Q: How does this starting nanobody sit on its target, an ASCH domain-containing protein?

Target: MIYKAISLKQPWANLVASGKKAIETRKWKTNYRGDLVICSSKKPDIHPAGYALCIAELYHIEPMKKNHERHACIKVYPGAYSWFLKNIRPISPIIPVKGQLGIFDLKL

Nanobody: QVQLQESGGGLVQPGSSLRLSCAASGFEDDDVVMHWVRQAPGKGPEWVSSINYEGNDINYATSVKGRFSISRDNPSKTLYLQMNSLRPEDSAVYYCARQDVSFIGGRIIFRFYRGQGTQVTVSS

Backbone model:
């Protein structure tokens, strides 16, 4: 099965997987909407690093606002877009992966 | 210390209903997504449903949508799964689960927790 995926540095990837971080932030946007496999980057080496952790649904992107900070787990910064996530599904056991920049294809 | 304990399973006929419960205890932070996952003999785990803390992000696997209803009672730290119109293919051990991030001694700890499960058997 081929999925769209995105890499986050820890602890942000773990925060998405737990449901605490319902908003990812980037300085870029995409027209893609749908499932994203959330992968942890290998750096920093905070366990689990280099794994597919969960699947989340990307359903909306808009410029980041101050009231997004709680669910984004980060302060607003210039040029940020909020990527709204829902429908968190765990990947258990977690799967080792090699991440890439941007949105990439991942075979699981 | 931390515990998830499922209950409410049983042997029922097709078309019956069951309500599963999951009691959570010992967790310091309840603000996480809770899941129901099931596993039939000889098969891999199958995600069934999830609910966030606020109760405003509720999702179901296609195979159960319209028949199952997830809910949570945050004061009692209890997760529920109302299962209606049960079918033989719903037979499985049902687990409640959560993926946690905790901060202990300056370390960030990621854990997947699930209980011991409760058996649901739908048989004519």
């Amino acid at each position: 099965m081929i999925y769209k995926a995105i890499s986050l540095k820890q602890p942000w990837a773990n925060l998405v997987a737990s449901g605490k971080k319902a908003i990812e932030t980037r300085k870029w946007k995409t027209n893609y909407r749908g499932d994203l496999v959330i992968c942890s980057s290998k750096k920093p080496d905070i366990h689990p690093a280099g794994y597919a952790l969960c699947i989340a649904e990307l359903y909306h992107i808009e410029p980041m606002k101050k009231n997004h900070e709680r669910h984004a787990c980060i302060k607003v910064y210039p040029g940020a877009y909020s990527w709204f996530l829902k429908n968190i599904r765990p990947i258990s056991p977690i799967i080792p992966v090699k991440g890439q920049l941007g949105i990439f294809d991942l075979k699981l | 210390q931390v515990q998830l304990q499922e209950s409410g399973g049983g042997l029922v006929q097709p078309g019956s209903s069951l309500r599963l419960s999951c009691a959570a205890s010992g967790f310091e932070d309840d603000d996480v997504v809770m899941h129901w996952v099931r596993q039939a003999p000889g098969k891999g785990p199958e995600w069934v449903s999830s609910i966030n803390y606020e109760g405003n992000d509720i999702n179901y696997a296609t195979s159960v949508k319209g028949r199952f209803s997830i809910s949570r009672d945050n004061p009692s730290k209890t997760l529920y799964l109302q299962m209606n119109s049960l079918r033989p293919e719903d037979s499985a051990v049902y687990y409640c689960a959560r993926q946690d991030v905790s901060f202990i001694g300056g370390r960030i700890i990621f854990r997947f927790y699930r209980g011991q499960g409760t058996q649901v058997t739908v048989s004519s």

A: The structures and outcomes here reflect how a prediction model sees the interface, and none is a laboratory measurement. Residues are numbered sequentially along each chain, without an antibody scheme.

In the binder's CDR1, Asp29 forms a salt bridge with target Lys20, and Val33 makes a backbone-to-backbone hydrogen bond with target Ser18. CDR2 and framework Trp47 lie along the target's stretch from Lys86 to Pro90. CDR3 covers a surface that includes target Asn14, Ala17, Pro48 and Pro90. Each trial edits the best design so far, called the parent sequence.

Q: What does S50D do?

A: Ser50, in CDR2, only grazes target Asn87 and Ile88. The variant is expected to be a weaker binder and is dropped. It has no reliable pose, but a charge here may lose water without finding a partner.

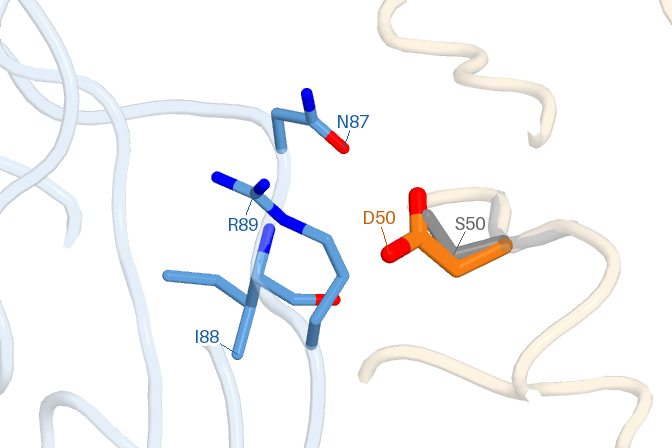
S50D is overlaid on the parent's pose, with the old side chain gray, the new one orange and target Asn87, Ile88 and Arg89 blue. Dashes in these pictures mark polar contacts in a single prediction; the text counts only contacts that most of the models share.

Q: And H35D?

A: His35 of CDR1 rests against target Ile88 and Pro90. Predicted binding is weaker, so histidine stays. The new contacts are uncertain, though a small, charged aspartate probably suits these nonpolar neighbours less than a ring does.

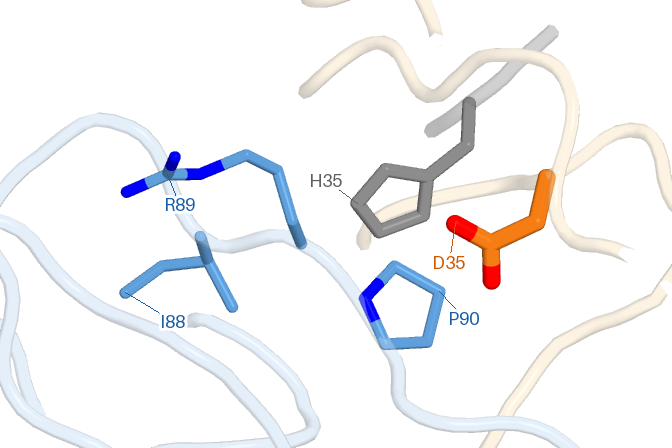
H35D is shown beside target Ile88, Arg89 and Pro90.

Q: What about I108T, in CDR3?

A: Ile108 touches target Pro11. This variant is expected to be a stronger binder and becomes the parent sequence. Thr108 lies against target Ile46 instead, and binder Val33 gains contact with target Ile88. The smaller side chain may let the loop settle differently.

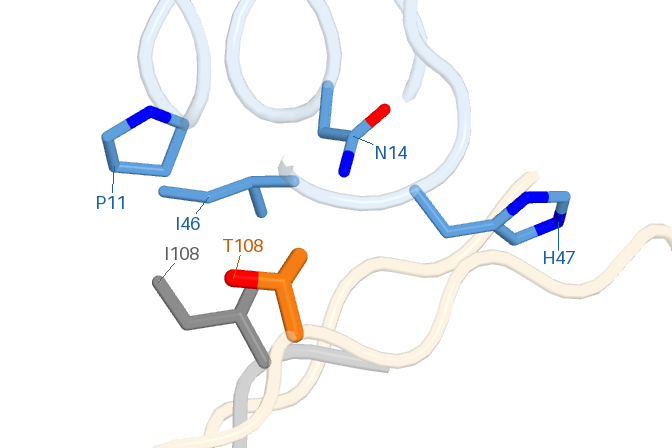
I108T appears with target Pro11, Asn14, Ile46 and His47.

Q: How does E54H fare?

A: Glu54 in CDR2 has a salt bridge to target Arg70 and a hydrogen bond to target His71. The edit weakens predicted binding and is set aside. No dependable pose emerges, but a mostly neutral histidine would presumably give up the attraction to arginine.

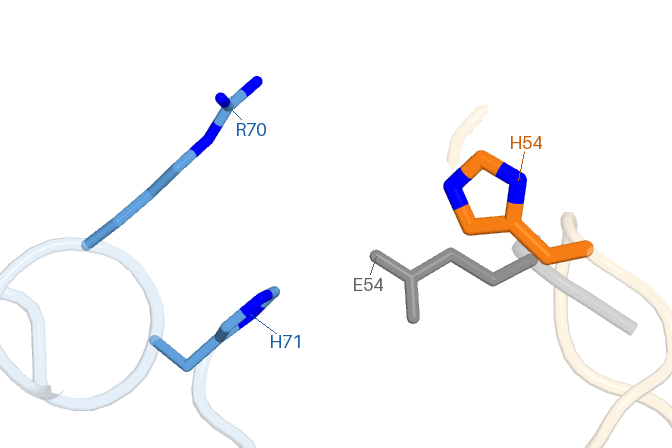
E54H is drawn near target Arg70 and His71.

Q: What happens with F110R?

A: Phe110, in CDR3, sits against target Asn14, Ala17 and Pro48. With arginine, predicted binding is far weaker, and the parent sequence stands. The variant cannot be placed with confidence. A flexible, charged side chain is probably a poor match for this largely nonpolar patch.

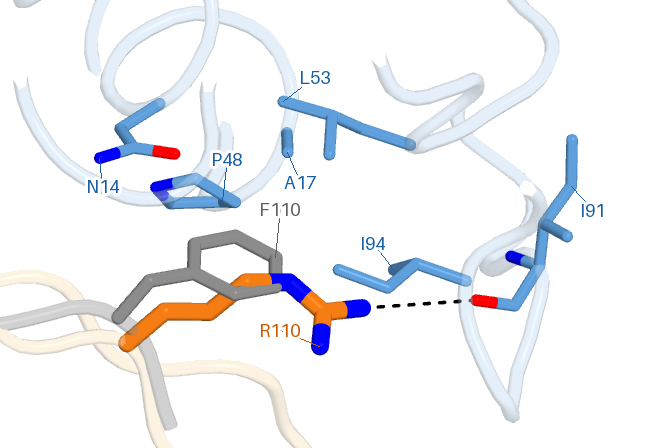
F110R is shown among target Asn14, Ala17, Pro48, Leu53, Ile91 and Ile94.

Q: And F112T, further along that loop?

A: Phe112 leans on target Pro90 and Ser92. A weaker binder is expected, so the edit is not kept. Thr112 has no lasting target contact, while binder Val33 loses target Gln99's neighbour in the interface, Gly19, and binder Gln99 loses target Ala17. Threonine seems too short to replace the ring.

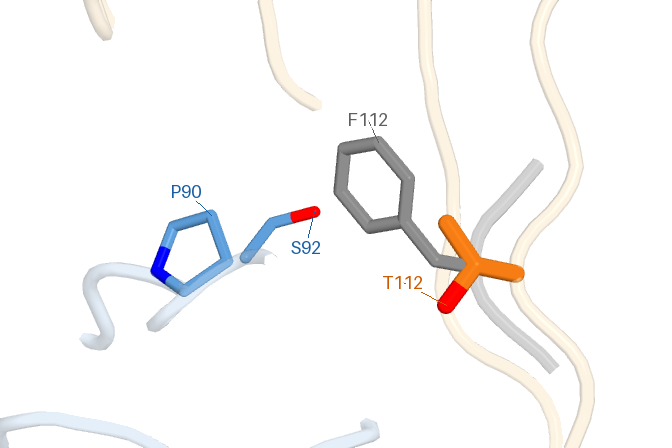
F112T appears beside target Pro90 and Ser92.

Q: What does F110D give?

A: It replaces the ring that meets target Asn14, Ala17 and Pro48. Predicted binding is far weaker, and phenylalanine stays. There is no trustworthy pose, but losses with both charges suggest that this site prefers a hydrophobic side chain.

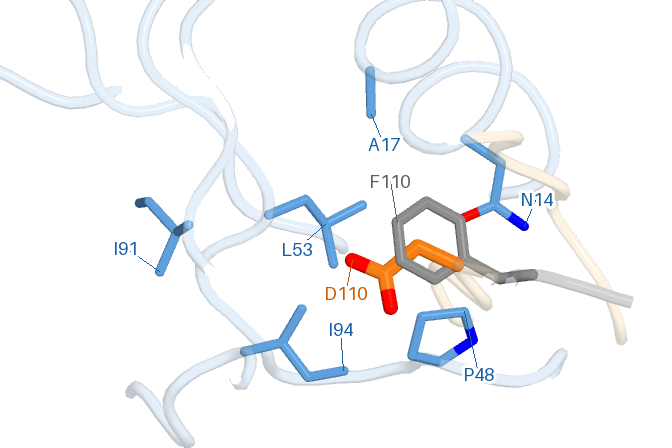
F110D is overlaid on the parent's pose among target Asn14, Ala17, Pro48, Leu53, Ile91 and Ile94.

Q: What about reversing a charge with D100K?

A: Asp100 of CDR3 just brushes target Ser18. Predicted binding is about the same, and the parent sequence is retained. Lys100 finds no consistent partner. Binder Asp31 switches its salt bridge from target Arg70 to Lys20, binder Gln99 trades target Pro90 for Ser18, and binder Val33 loses target Ile88. These shifts may roughly cancel.

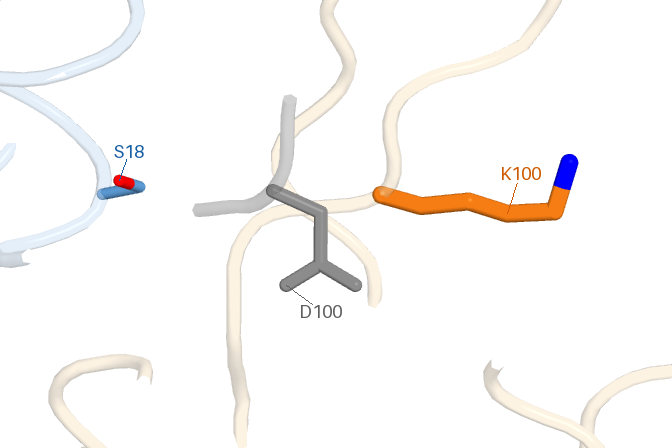
D100K is drawn next to target Ser18.

Q: And D29Y, in CDR1?

A: Asp29 makes a salt bridge with target Lys20. The variant is expected to be a far weaker binder and is discarded. Its placement is uncertain, but tyrosine removes the negative charge and adds bulk, either of which could matter.

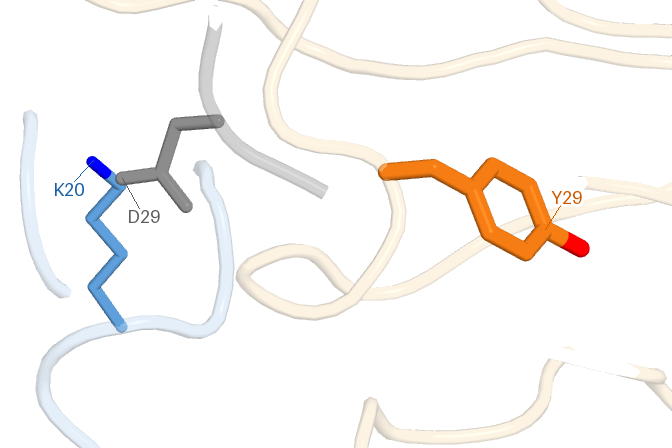
D29Y is overlaid on the parent's pose beside target Lys20.

Q: How does N59F turn out?

A: Asn59 in CDR2 lies against target Asn87. Predicted binding becomes far weaker, so asparagine remains. With no reliable pose to inspect, one possibility is that a large nonpolar ring fits badly beside this polar residue.

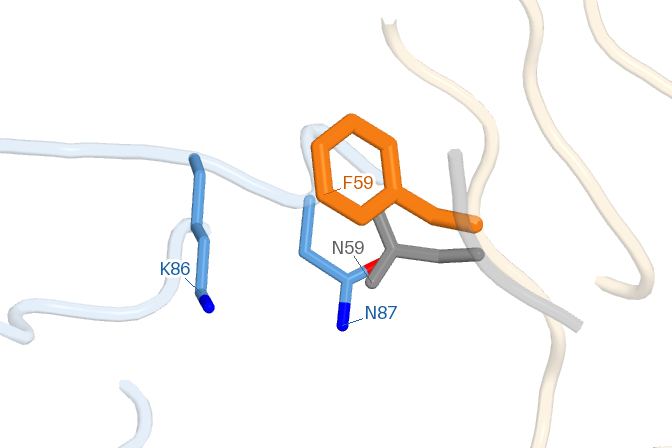
N59F is shown with target Lys86 and Asn87.

Q: What does D31E do?

A: Asp31 of CDR1 forms a salt bridge with target Arg70. A far stronger binder is expected, and D31E joins I108T in the parent sequence. Glu31 keeps the same bridge, while binder Val33 loses contact with target Ile88. The extra methylene may allow better charge pairing, but the contacts do not explain so large a gain.

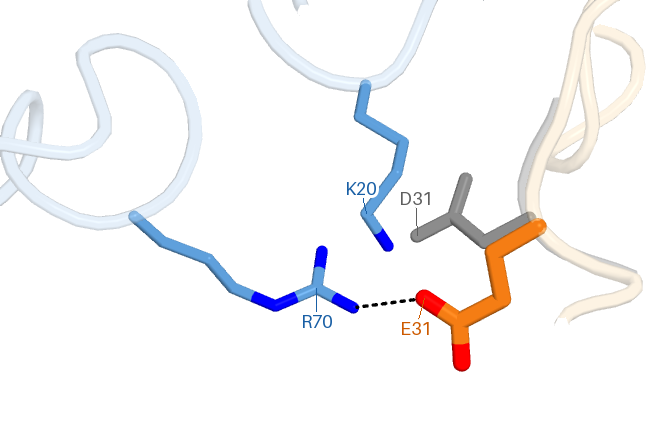
D31E appears with target Lys20 and Arg70.

Q: And Q99Y?

A: Gln99, in CDR3, touches target Ala17 and Pro90. Predicted binding is stronger, and the edit is carried forward. Tyr99 keeps both contacts, adds target Ser18 and hydrogen-bonds to the backbone of target Leu53, as glutamine does in the starting design. Binder Glu31 gains a salt bridge to target Lys20 and binder Phe110 reaches target Leu53, though binder His35 loses target Pro90. The ring probably fills the space better while still offering a polar tip.

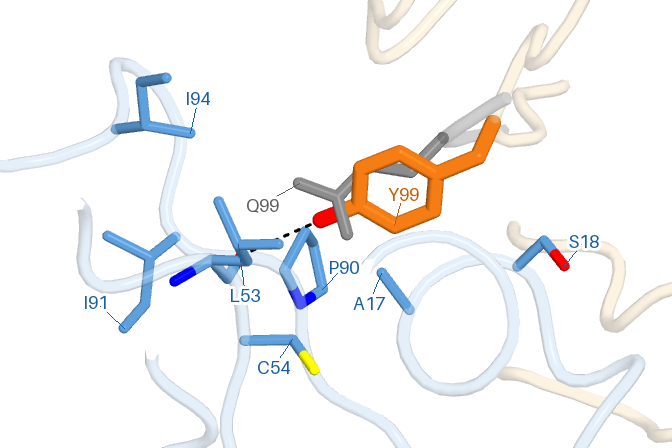
Q99Y is drawn among target Ala17, Ser18, Leu53, Cys54, Pro90, Ile91 and Ile94.

Q: What comes of N59T?

A: Asn59 still rests on target Asn87. The variant is expected to be a far weaker binder and is not kept. Yet Thr59 touches and hydrogen-bonds to that asparagine, binder Ser50 bonds to the backbone of target Ile88, and binder His35 regains target Pro90. The contacts leave the loss unexplained, a reminder that extra hydrogen bonds need not improve a design.

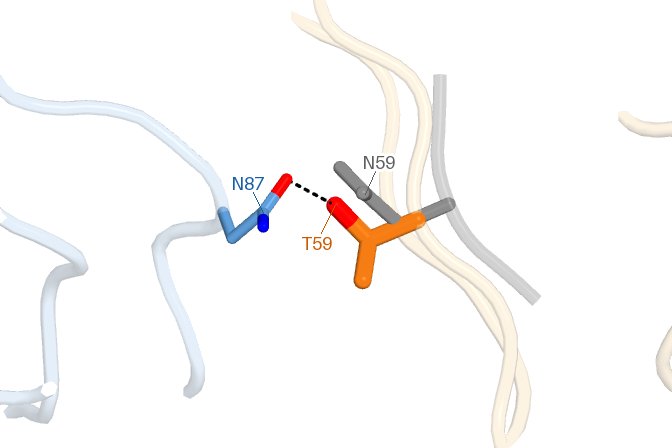
N59T is shown beside target Asn87.

Q: What about F112S?

A: Phe112 covers target Pro90 and Ser92. Serine makes predicted binding far weaker, so the ring stays. Ser112 holds no stable target contact. Binder Tyr99 loses its hydrogen bond to target Leu53, binder Phe110 also leaves that leucine, and binder Glu31 loses its bridge to target Lys20. Binder Val32 and Val101 do pick up target Lys20 and Leu15, respectively, but the ring appears to help seat the wider interface.

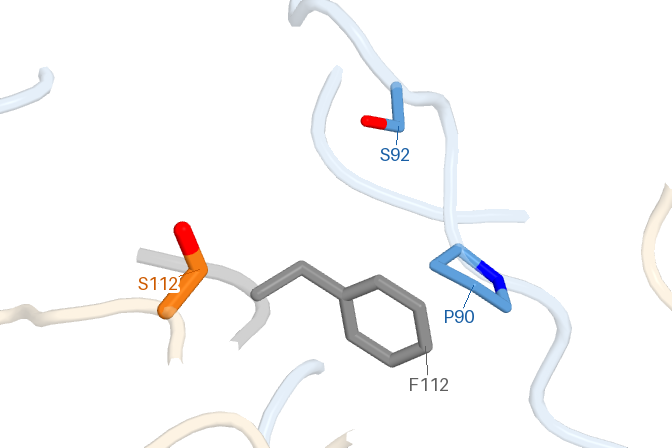
F112S appears with target Pro90 and Ser92.

Q: How does F110I compare?

A: Phe110 now contacts target Asn14, Ala17, Pro48 and Leu53. Predicted binding is far weaker, and the edit is dropped. Of those four, Ile110 keeps only Asn14 and Pro48. Being hydrophobic is apparently not enough without the reach and flat shape of the ring.

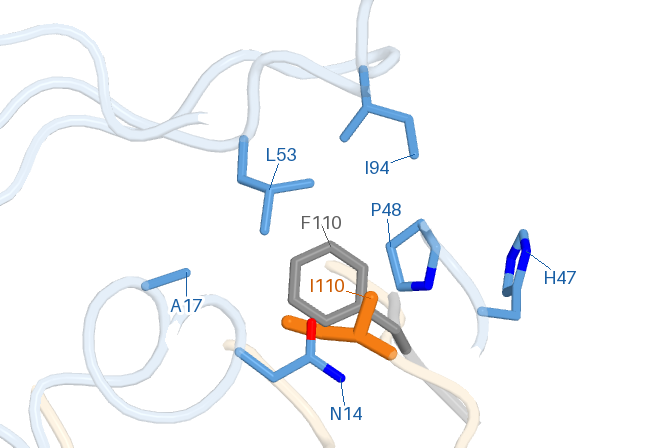
F110I is drawn among target Asn14, Ala17, His47, Pro48, Leu53 and Ile94.

Q: What does N59F do in the current parent sequence?

A: Asn59 again starts against target Asn87. Here too a far weaker binder is expected, and asparagine is retained. This time Phe59 can be placed, touching target Lys86 and Asn87, and binder Tyr99 gains a hydrogen bond to the backbone of target Ile91. Those gains do not account for the result, though covering polar groups with a nonpolar ring may carry a cost.

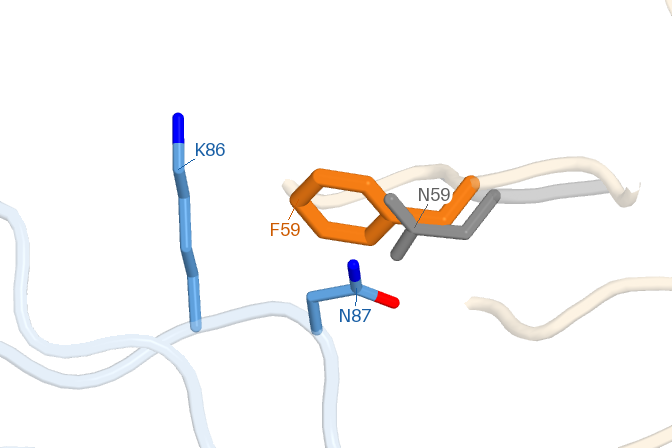
N59F appears next to target Lys86 and Asn87.

Q: And F112Y?

A: Phe112 lies on target Pro90 and Ser92. With the added hydroxyl, predicted binding is weaker, so the parent sequence stands. Tyr112 keeps both contacts, while binder His35 gains target Pro90 and binder Thr108 gains target Ile46. The contacts show no clear cause; the hydroxyl may be hard to accommodate.

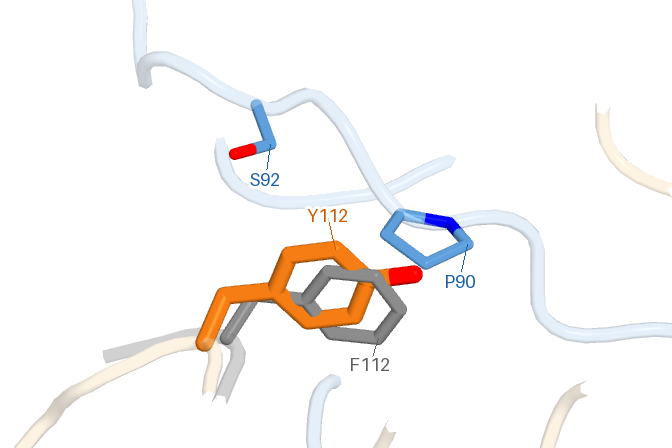
F112Y is shown against target Pro90 and Ser92.

Q: What about T108I, which restores the starting residue?

A: In this parent sequence, Thr108 touches target His47. Predicted binding is essentially unchanged, and threonine stays. Ile108 only skims target Asn14, Ile46 and His47. Threonine's earlier advantage therefore seems to depend on the rest of the sequence.

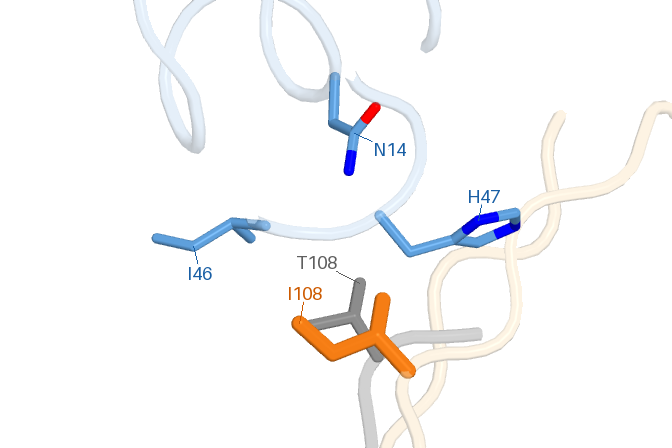
T108I is drawn with target Asn14, Ile46 and His47.

Q: Which design ranks best overall?

A: The one carrying D31E, Q99Y and I108T. It is expected to be a far stronger binder than the start, and its interface is predicted with confidence.

Its sequence is: QVQLQESGGGLVQPGSSLRLSCAASGFEDDEVVMHWVRQAPGKGPEWVSSINYEGNDINYATSVKGRFSISRDNPSKTLYLQMNSLRPEDSAVYYCARYDVSFIGGRTIFRFYRGQGTQVTVSS

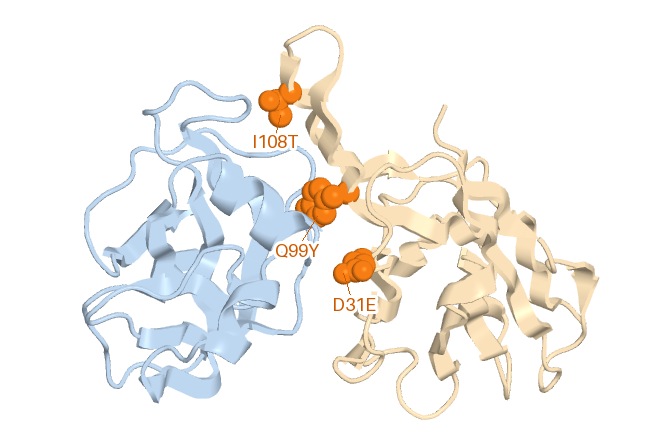
The whole complex shows the target in pale blue and the binder in pale orange, with the side chains from D31E, Q99Y and I108T as orange spheres.

Q: What does this target want from a binder?

A: The predictions favor acidic side chains at binder positions 29, 31 and 54, facing target Lys20, Arg70 and His71, with glutamate much preferred to aspartate at 31. They also favor aromatic rings in CDR3: Tyr99 reaching the backbone of target Leu53, Phe110 on the patch around target Ala17 and Pro48, and Phe112 over target Pro90. Binder position 59 does far better with asparagine than with threonine or phenylalanine, while 100 and 108 appear more tolerant.

In the binder, the predictions argue against aspartate at 35 or 50, removing the acids at 29 or 54, a charge or isoleucine at 110, and a small polar residue or even tyrosine at 112. They favor matching charge and shape over simply adding contacts.